# Mutating a minibinder against a Tannerella hydrolase

The target is a hydrolase from Tannerella, possibly a single domain of it.

Target sequence: MIIAVDFDGTIHDGQWPRIGEAMPGAREAINALRAEGHYIIIWTCREGRQQTEMVNWLLEKGIGFDRINDHQPDQVVAYGSDARKVYAHCYVDDKNVGGMLPWKDIAAWIRHRESAYRAAQEATDGKA

Starting binder sequence: MDLRIAMERLRRAVDAGNPKSRQQLINLGEAFFKVLVPFLTEEQKREFRRFHRELIREFDAQR

Predicted structure:
């Protein structure tokens, strides 16, 4: 799945513009999801030097990602659109209505949703 | 902008096994480069691209 993940308040607990400590379980969850083939897009309001600082911090902490503030390229080709809203199957943000789950529960939810998504696609592909 | 520190951090991430596949290493380096581009000279851009290609070659050799 394509997963759009906010940075401030979602991956770390610091107050913008400062970067604090990694949220509990964030590194483990994000890296495990990437190892399983999920595509991680960092979707952030940071720009310029603050975005560079973010990327350096992510690399220093060993948190992987595939793209920043941009669509997965295959999605742009498939839809013929480059809208400002980043396309994703799942959005992880501390500002979501209802708040954010612990990272362990987010990873479990995403794995469950991918299993259901794949099962639905296989059933569709297998039907005459 | 200190390109050497940025490249060293990318190498450390690769050495720690962060990218699990060749494509993930390509994605990581390209995403990183894109963020840095506004702050790099043309020579520095060429230096980073050479560095990223070398990381990919080393990754392929380790398989």
């Amino acid at each position: 799945m394509i997963i759009a993940v906010d940075f401030d308040g979602t991956i770390h607990d610091g107050q913008w513009p400062r970067i604090g400590e990694a949220m509990p379980g964030a590194r483990e969850a994000i890296n495990a999801l990437r190892a399983e083939g999920h595509y991680i897009i960092i979707w952030t309001c940071r720009e310029g030097r603050q975005q560079t600082e973010m990327v350096n911090w992510l690399l220093e902490k060993g948190i992987g990602f595939d793209r920043i503030n941009d669509h997965q390229p295959d999605q742009v080709v498939a839809y013929g659109s480059d809208a400002r809203k980043v396309y994703a199957h799942c959005y992880v943000d501390d500002k979501n209505v209802g708040g954010m789950l612990p990272w362990k529960d987010i990873a479990a939810w995403i794995r469950h949703r991918e299993s259901a998504y794949r099962a639905a696609q296989e059933a569709t592909d297998g039907k005459a | 902008m200190d390109l050497r520190i940025a490249m060293e951090r990318l190498r450390r991430a690769v050495d720690a096994g962060n990218p699990k596949s060749r494509q993930q290493l390509i994605n990581l380096g390209e995403a990183f480069f894109k963020v840095l581009v506004p702050f790099l000279t043309e020579e520095q851009k060429r230096e980073f691209r050479r560095f990223h290609r070398e990381l990919i070659r080393e990754f392929d050799a380790q398989r």

All structures and outcomes here come from computation, and none has been measured by experiment.

## Step 1: N18L

Problem: Is predicted binding gained or reduced with N18L, in a binder loop?

Solution: Gained, by a wide margin. The starting design, with Asn18, has no reliable placement on the target. Leu18 rests against the target's Gly62, Ile63 and Gly64, and its backbone hydrogen-bonds to target Arg34. Glycines leave the main chain exposed, probably offering a surface that leucine can cover. This variant becomes the running best.

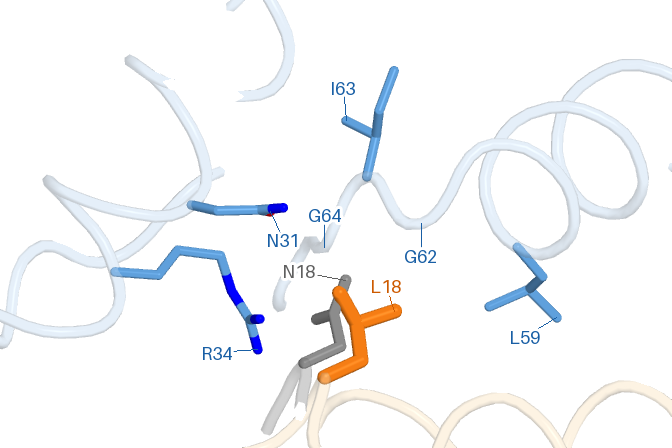
N18L near target Arg34, Gly62, Ile63 and Gly64, with the old side chain gray, the new one orange and target residues blue. The close-ups each come from a single predicted structure, whose polar contacts are dashed; only those that persist from model to model count as bonds in the text.

## Step 2: L18A

Problem: Does L18A give the target a stronger predicted partner than the running best?

Solution: No, a far weaker one. The binder no longer settles into a dependable pose. Alanine is nonpolar too, but its methyl group is presumably too short to cover the target's Gly62 to Gly64 stretch. Leu18 stays.

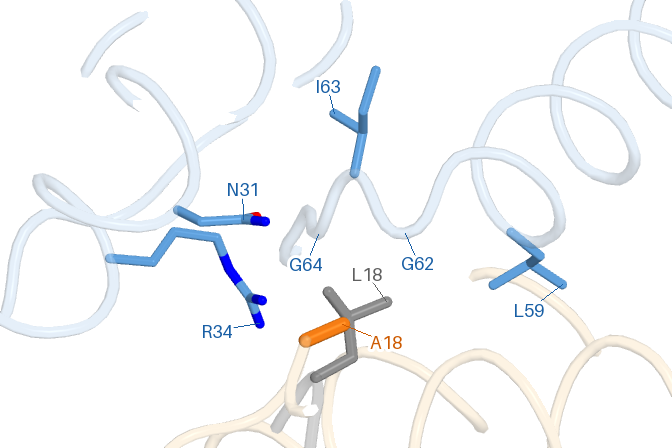
L18A beside target Gly62, Ile63 and Gly64.

## Step 3: F39Y

Problem: How does F39Y, in the binder's second helix, affect computed affinity?

Solution: It has no discernible effect. Phe39 lies against target Gly48 and Arg49. Tyrosine gives up Gly48 but still touches Arg49 and hydrogen-bonds to its backbone. Binder Val35 meanwhile trades packing against target Thr52 for a backbone hydrogen bond to it. These exchanges seem to cancel, and Phe39 remains.

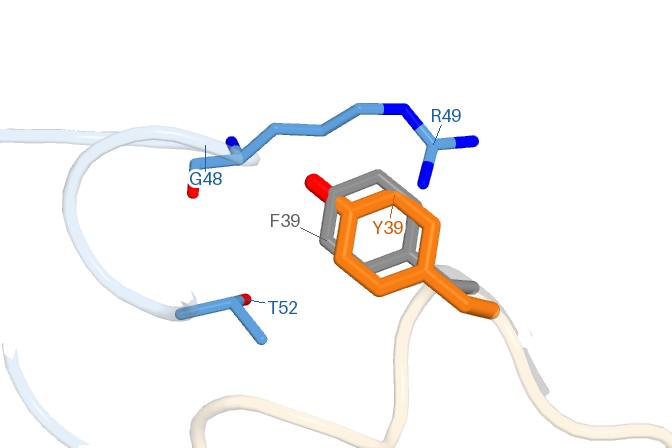
F39Y with target Gly48, Arg49 and Thr52.

## Step 4: L28A and K34I

Problem: Is the variant with L28A and K34I, both in the second helix, predicted to bind worse than the running best?

Solution: Yes, far worse. Leu28 sits against target Leu59 and Phe65, while binder Lys34 forms a salt bridge with target Asp70, near the like charge of target Arg67. With both replaced, no trustworthy pose emerges. Lost packing, the lost salt bridge or both could be responsible, and neither mutation is kept.

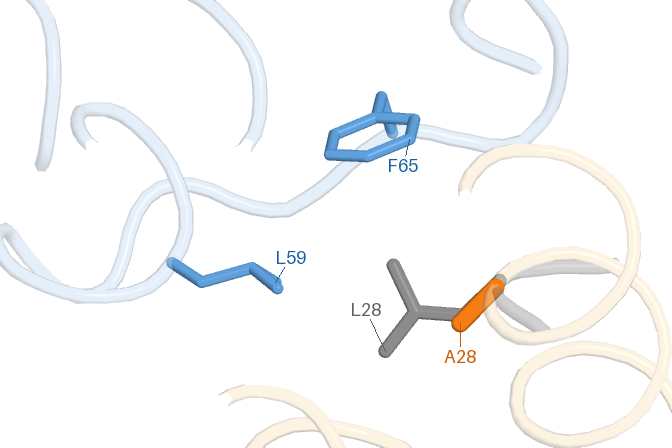
L28A, overlaid on the earlier design's pose, with target Leu59 and Phe65.

## Step 5: L28M

Problem: Is L28M harmful or helpful to predicted binding?

Solution: Very helpful, apparently. Met28 keeps leucine's contact with target Phe65 but leaves target Leu59. Binder Arg9 now leans on that leucine and hydrogen-bonds to target Asn56. Flexible, unbranched methionine may let the neighbouring helix settle more comfortably. L28M joins N18L in the running best.

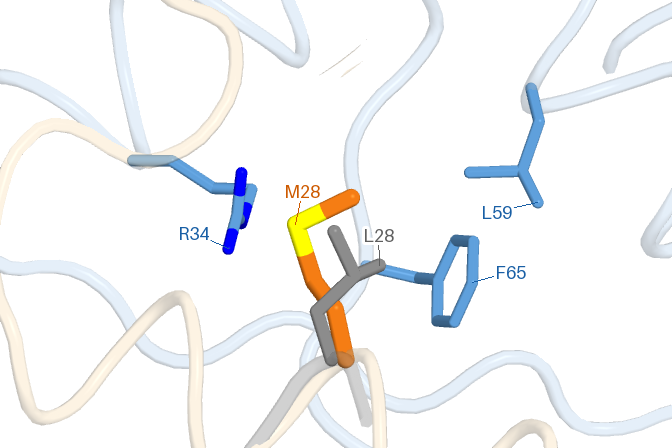
L28M among target Arg34, Leu59 and Phe65.

## Step 6: L18R

Problem: Would you keep the L18R variant or drop it?

Solution: Drop it; predicted binding suffers. Arg18 touches target Asn31 and Gly62 and makes hydrogen bonds with target Arg34 and the Gly62 backbone. However, it loses leucine's contacts with target Ile63 and Gly64 and brings a positive charge near target Arg27. The hydrogen bonds seemingly cannot repay those costs.

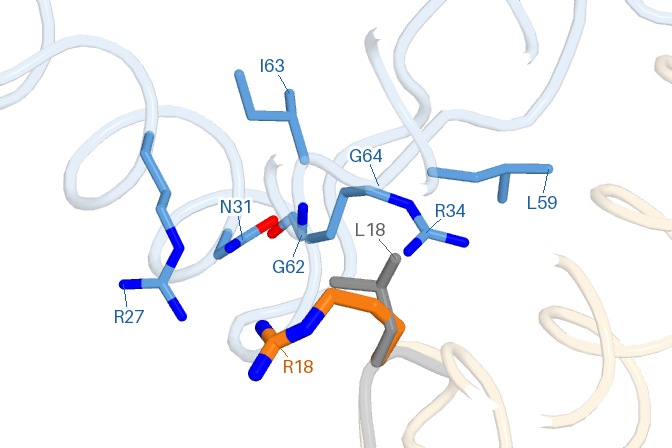
L18R with target Arg27, Asn31, Arg34 and Gly62.

## Step 7: F32V and K34E

Problem: Is modelled binding gained or reduced with F32V and K34E in the second helix?

Solution: Neither; it is about unchanged. Like Phe32, Val32 touches target Val55, but it exchanges target Leu59 for Phe65. Glu34 loses lysine's salt bridge to target Asp70 and finds no lasting partner. Binder Arg9 shifts its hydrogen bond to the backbone of target Asn56 and reaches target Glu60. The salt bridge looks dispensable here, though one mutation could be offsetting the other. Neither is carried forward.

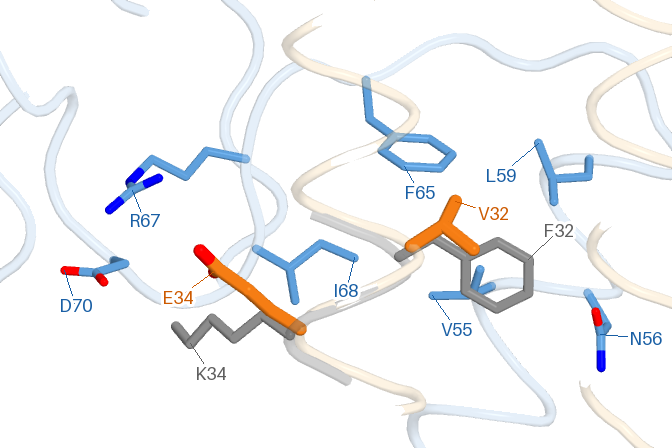
F32V and K34E with target Val55, Leu59, Phe65 and Asp70.

## Step 8: L18T

Problem: Should we expect L18T to give the target a stronger partner than the running best?

Solution: No, the prediction is a weaker one. Thr18 reaches target Gly62 but misses Ile63 and Gly64. Binder Arg9 also loses its hydrogen bond to target Asn56, and binder Lys20 its contact with target Ala35. Taken with asparagine, alanine and arginine, this suggests that position 18 needs both reach and nonpolar character. Leucine stays.

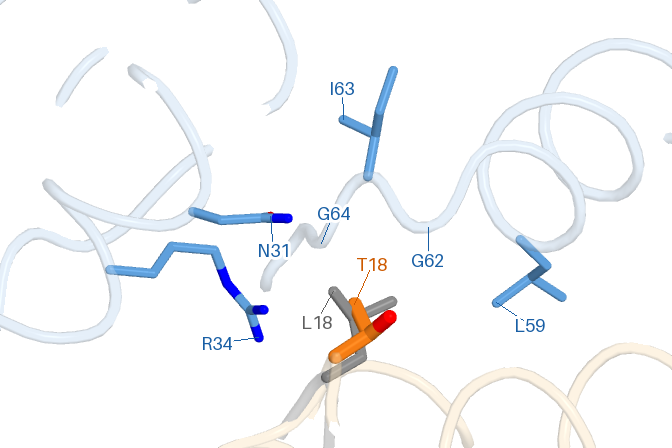
L18T next to target Gly62, Ile63 and Gly64.

## Step 9: L10H and Q24V

Problem: What do L10H, in the first helix, and Q24V, in the second, do to predicted affinity?

Solution: It decreases sharply. In the running best, Leu10 only grazes target Leu59, while Gln24 lies against target Arg34 and hydrogen-bonds to its backbone. The variant cannot be placed with confidence. Valine's side chain cannot make that bond, and the more polar histidine may sit poorly where leucine was, but their effects cannot be separated. Both are discarded.

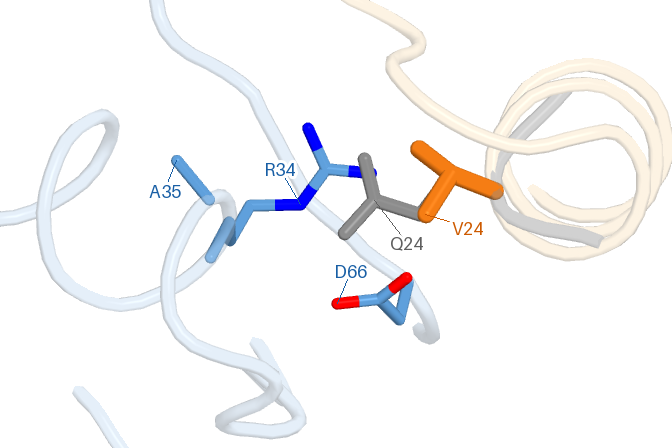
Q24V, overlaid on the earlier design's pose, with target Arg34, Ala35 and Asp66.

## Step 10: A31I

Problem: Is the A31I variant worse at binding than the running best in the prediction?

Solution: Yes, much worse. Ala31, in the second helix, nestles against target Phe65, Arg67 and Ile68, whereas the isoleucine variant has no convincing pose. The helix probably approaches so closely here that a bulky, branched side chain cannot fit. Ala31 is retained.

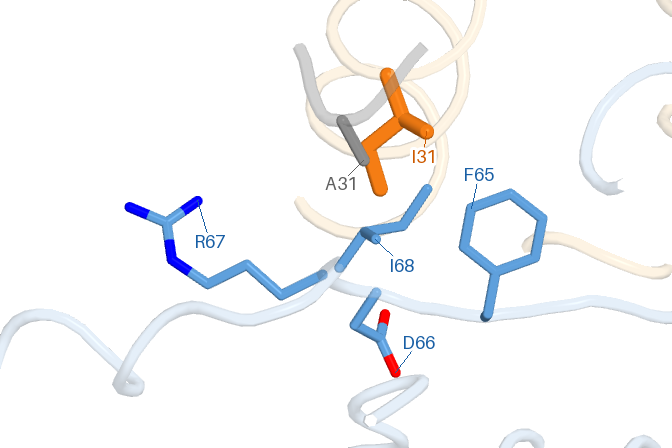
A31I facing target Phe65, Asp66, Arg67 and Ile68.

## Step 11: A13I

Problem: Is A13I, in the first helix, harmful or helpful to computed binding?

Solution: Harmful, apparently. Ala13 just brushes target Leu59, and isoleucine makes fuller contact. Elsewhere, binder Arg9, Leu18 and Leu36 gain contacts with target Glu60, Asn31 and Thr52, respectively. But Arg9 loses its packing and hydrogen bond with target Asn56, and Leu18 leaves target Gly62. The added bulk may nudge the binder away from more useful contacts, so Ala13 stays.

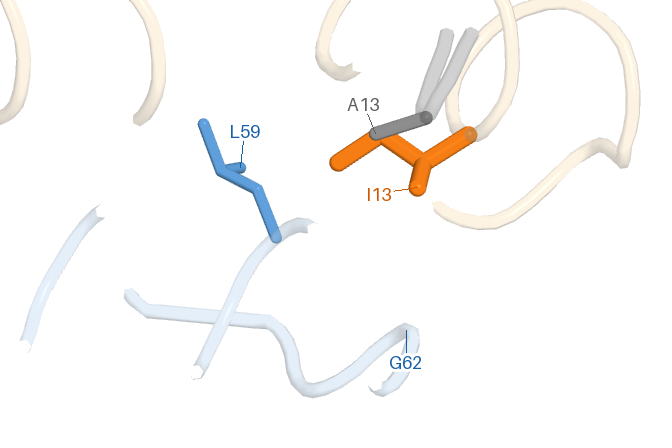
A13I near target Leu59 and Gly62.

## Step 12: A6I and F32I

Problem: Would you keep or drop the variant with A6I and F32I?

Solution: Keep it; predicted binding improves. In the first helix, Ala6 skims target Asn56, and Ile6 skims target Leu59 as well. Ile32 preserves phenylalanine's contacts with target Val55 and Leu59 and adds Phe65. Binder Arg9 gains a hydrogen bond to the backbone of target Asn56 and packing against target Glu60. A closer nonpolar fit is plausible, though neither mutation can take the credit alone. Both enter the running best.

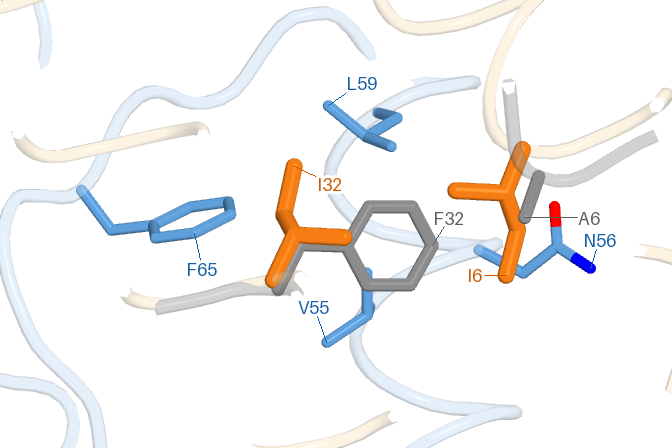
F32I and A6I with target Val55, Asn56, Leu59 and Phe65.

## Step 13: F39E

Problem: Is predicted binding gained or reduced with F39E?

Solution: Neither; it holds about level. The Phe39 ring now rests on target Gly48, Arg49 and Thr52, and glutamate replaces that packing with a hydrogen bond to Thr52. An aromatic ring therefore seems optional at this position. The running best keeps Phe39.

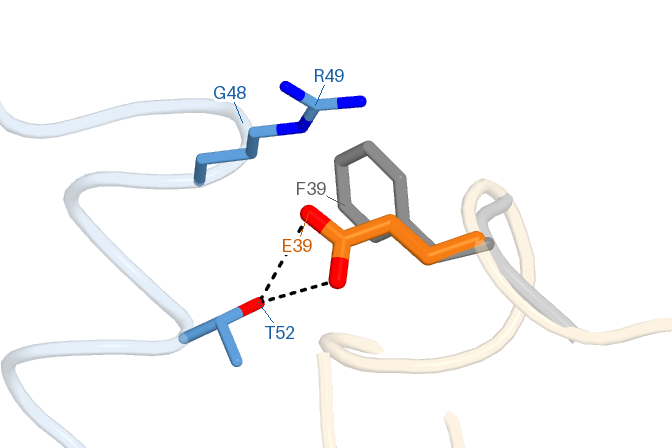
F39E beside target Gly48, Arg49 and Thr52.

## Step 14: R9K

Problem: Does R9K, in the first helix, give the target a stronger modelled partner?

Solution: No, a roughly equivalent one. Like Arg9, Lys9 lies along target Asn56, Leu59 and Glu60, with a hydrogen bond to Asn56 and a salt bridge to Glu60. Only the bond to the Asn56 backbone disappears. Either long, positive side chain seems to serve, and Arg9 remains.

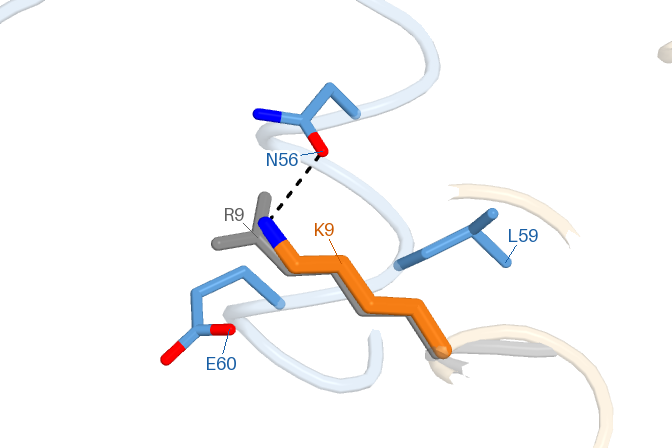
R9K with target Asn56, Leu59 and Glu60.

## Step 15: K20M and F39G

Problem: How does computed affinity respond to K20M together with F39G?

Solution: It decreases. In the binder's loop, Met20 touches target Ala35 just as lysine does. Gly39 loses the ring's contacts with target Gly48, Arg49 and Thr52 and, unlike glutamate, supplies nothing in return. Glycine can also loosen a helix. That makes F39G a plausible cause, but K20M may contribute. Neither is adopted.

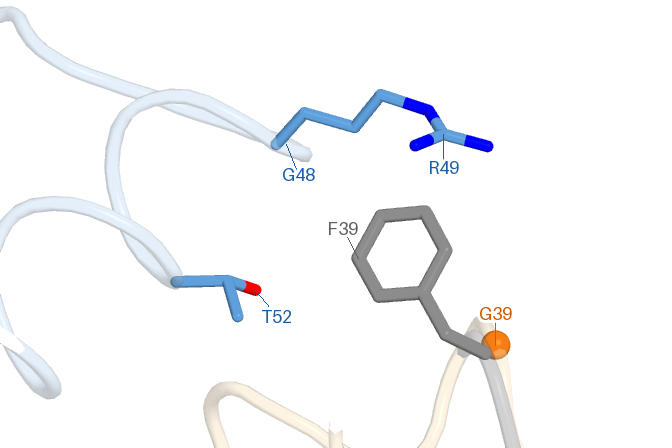
F39G near target Gly48, Arg49 and Thr52.

## Step 16: Q24K

Problem: Is the Q24K variant expected to bind worse than the running best?

Solution: No, they are comparable. Gln24 hydrogen-bonds to the backbone of target Arg34. Lys24 still lies against that arginine and bonds to it through its own backbone, adding a hydrogen bond to the backbone of target His38 and a salt bridge with target Asp66. Repulsion from Arg34 may offset those gains. Gln24 stays.

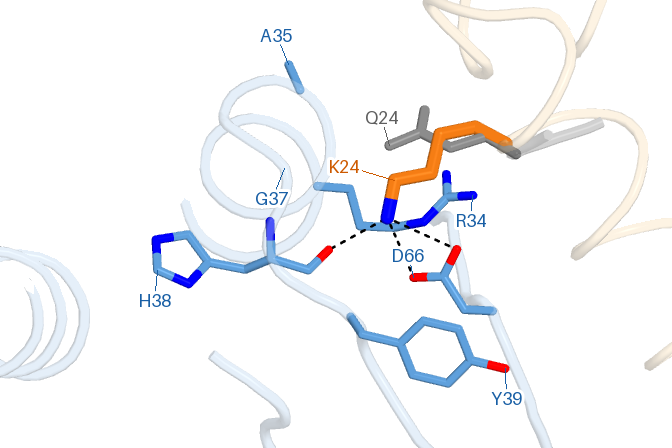
Q24K among target Arg34, His38 and Asp66.

## Step 17: V35A and H52F

Problem: Are V35A and H52F together harmful or helpful to predicted binding?

Solution: Neither, apparently. Val35, in the second helix, fits against target Gln51, Thr52, Val55 and Ile68; alanine loses Ile68 and only grazes the others. Binder position 52, in the third helix, has no persistent target contact with either side chain. Binder Leu18 also slips off target Ile63. The contacts do not explain why these losses are tolerated. The running best is unchanged.

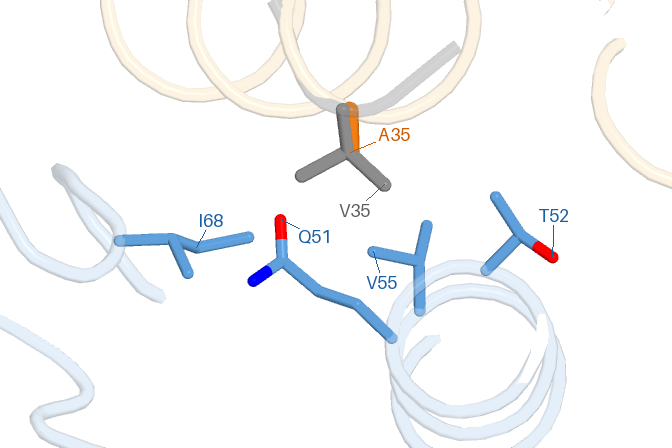
V35A with target Gln51, Thr52, Val55 and Ile68.

## Step 18: R49E

Problem: Would you keep or drop R49E, in the binder's third helix?

Solution: Either way; predicted binding hardly shifts. Neither arginine nor glutamate stays in contact with the target here, which probably explains why reversing the charge matters so little. The binder keeps Arg49.

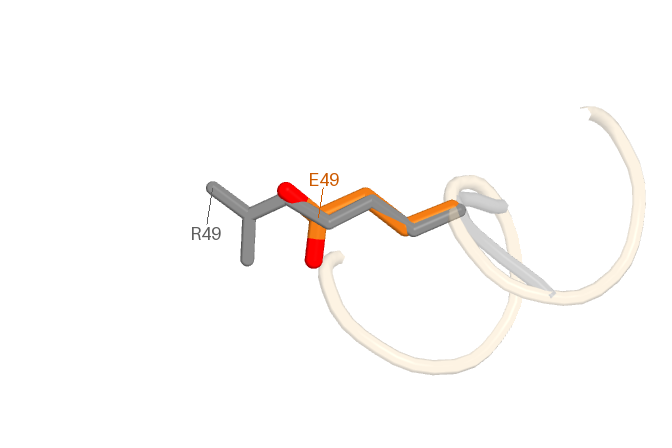
R49E on the binder, with no target residue near enough to draw.

## The overall best design

The best design comes from step 12 and carries A6I, N18L, L28M and F32I. It is predicted to bind far better than the start, with a confidently modelled interface.

Final binder sequence: MDLRIIMERLRRAVDAGLPKSRQQLINMGEAIFKVLVPFLTEEQKREFRRFHRELIREFDAQR

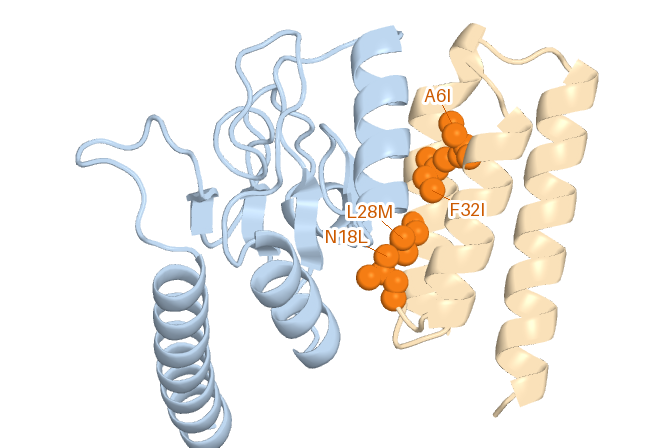
The final complex, with the target pale blue, the binder pale orange and the side chains that differ from the start as orange spheres.

## What does this target want from a binder?

The predictions favor nonpolar side chains of the right size around the target's Val55, Leu59 and Gly62 to Phe65 stretch. On the binder, that means leucine at 18, methionine at 28, a small alanine at 31, and isoleucines at 6 and 32, which are supported only as a pair.

Around this patch, they favor arginine or lysine at binder position 9, facing target Asn56 and Glu60, and glutamine or lysine at 24, beside target Arg34. Binder position 39 accepts phenylalanine, tyrosine or glutamate. Binder Lys34 and Val35 also meet the target but tolerate the paired mutations tried, as the third helix tolerates its changes at 49 and 52.

The predictions argue against short, polar or charged residues at binder position 18 and against isoleucine's bulk at 13 or 31. They also disfavor L28A with K34I, L10H with Q24V, and K20M with F39G.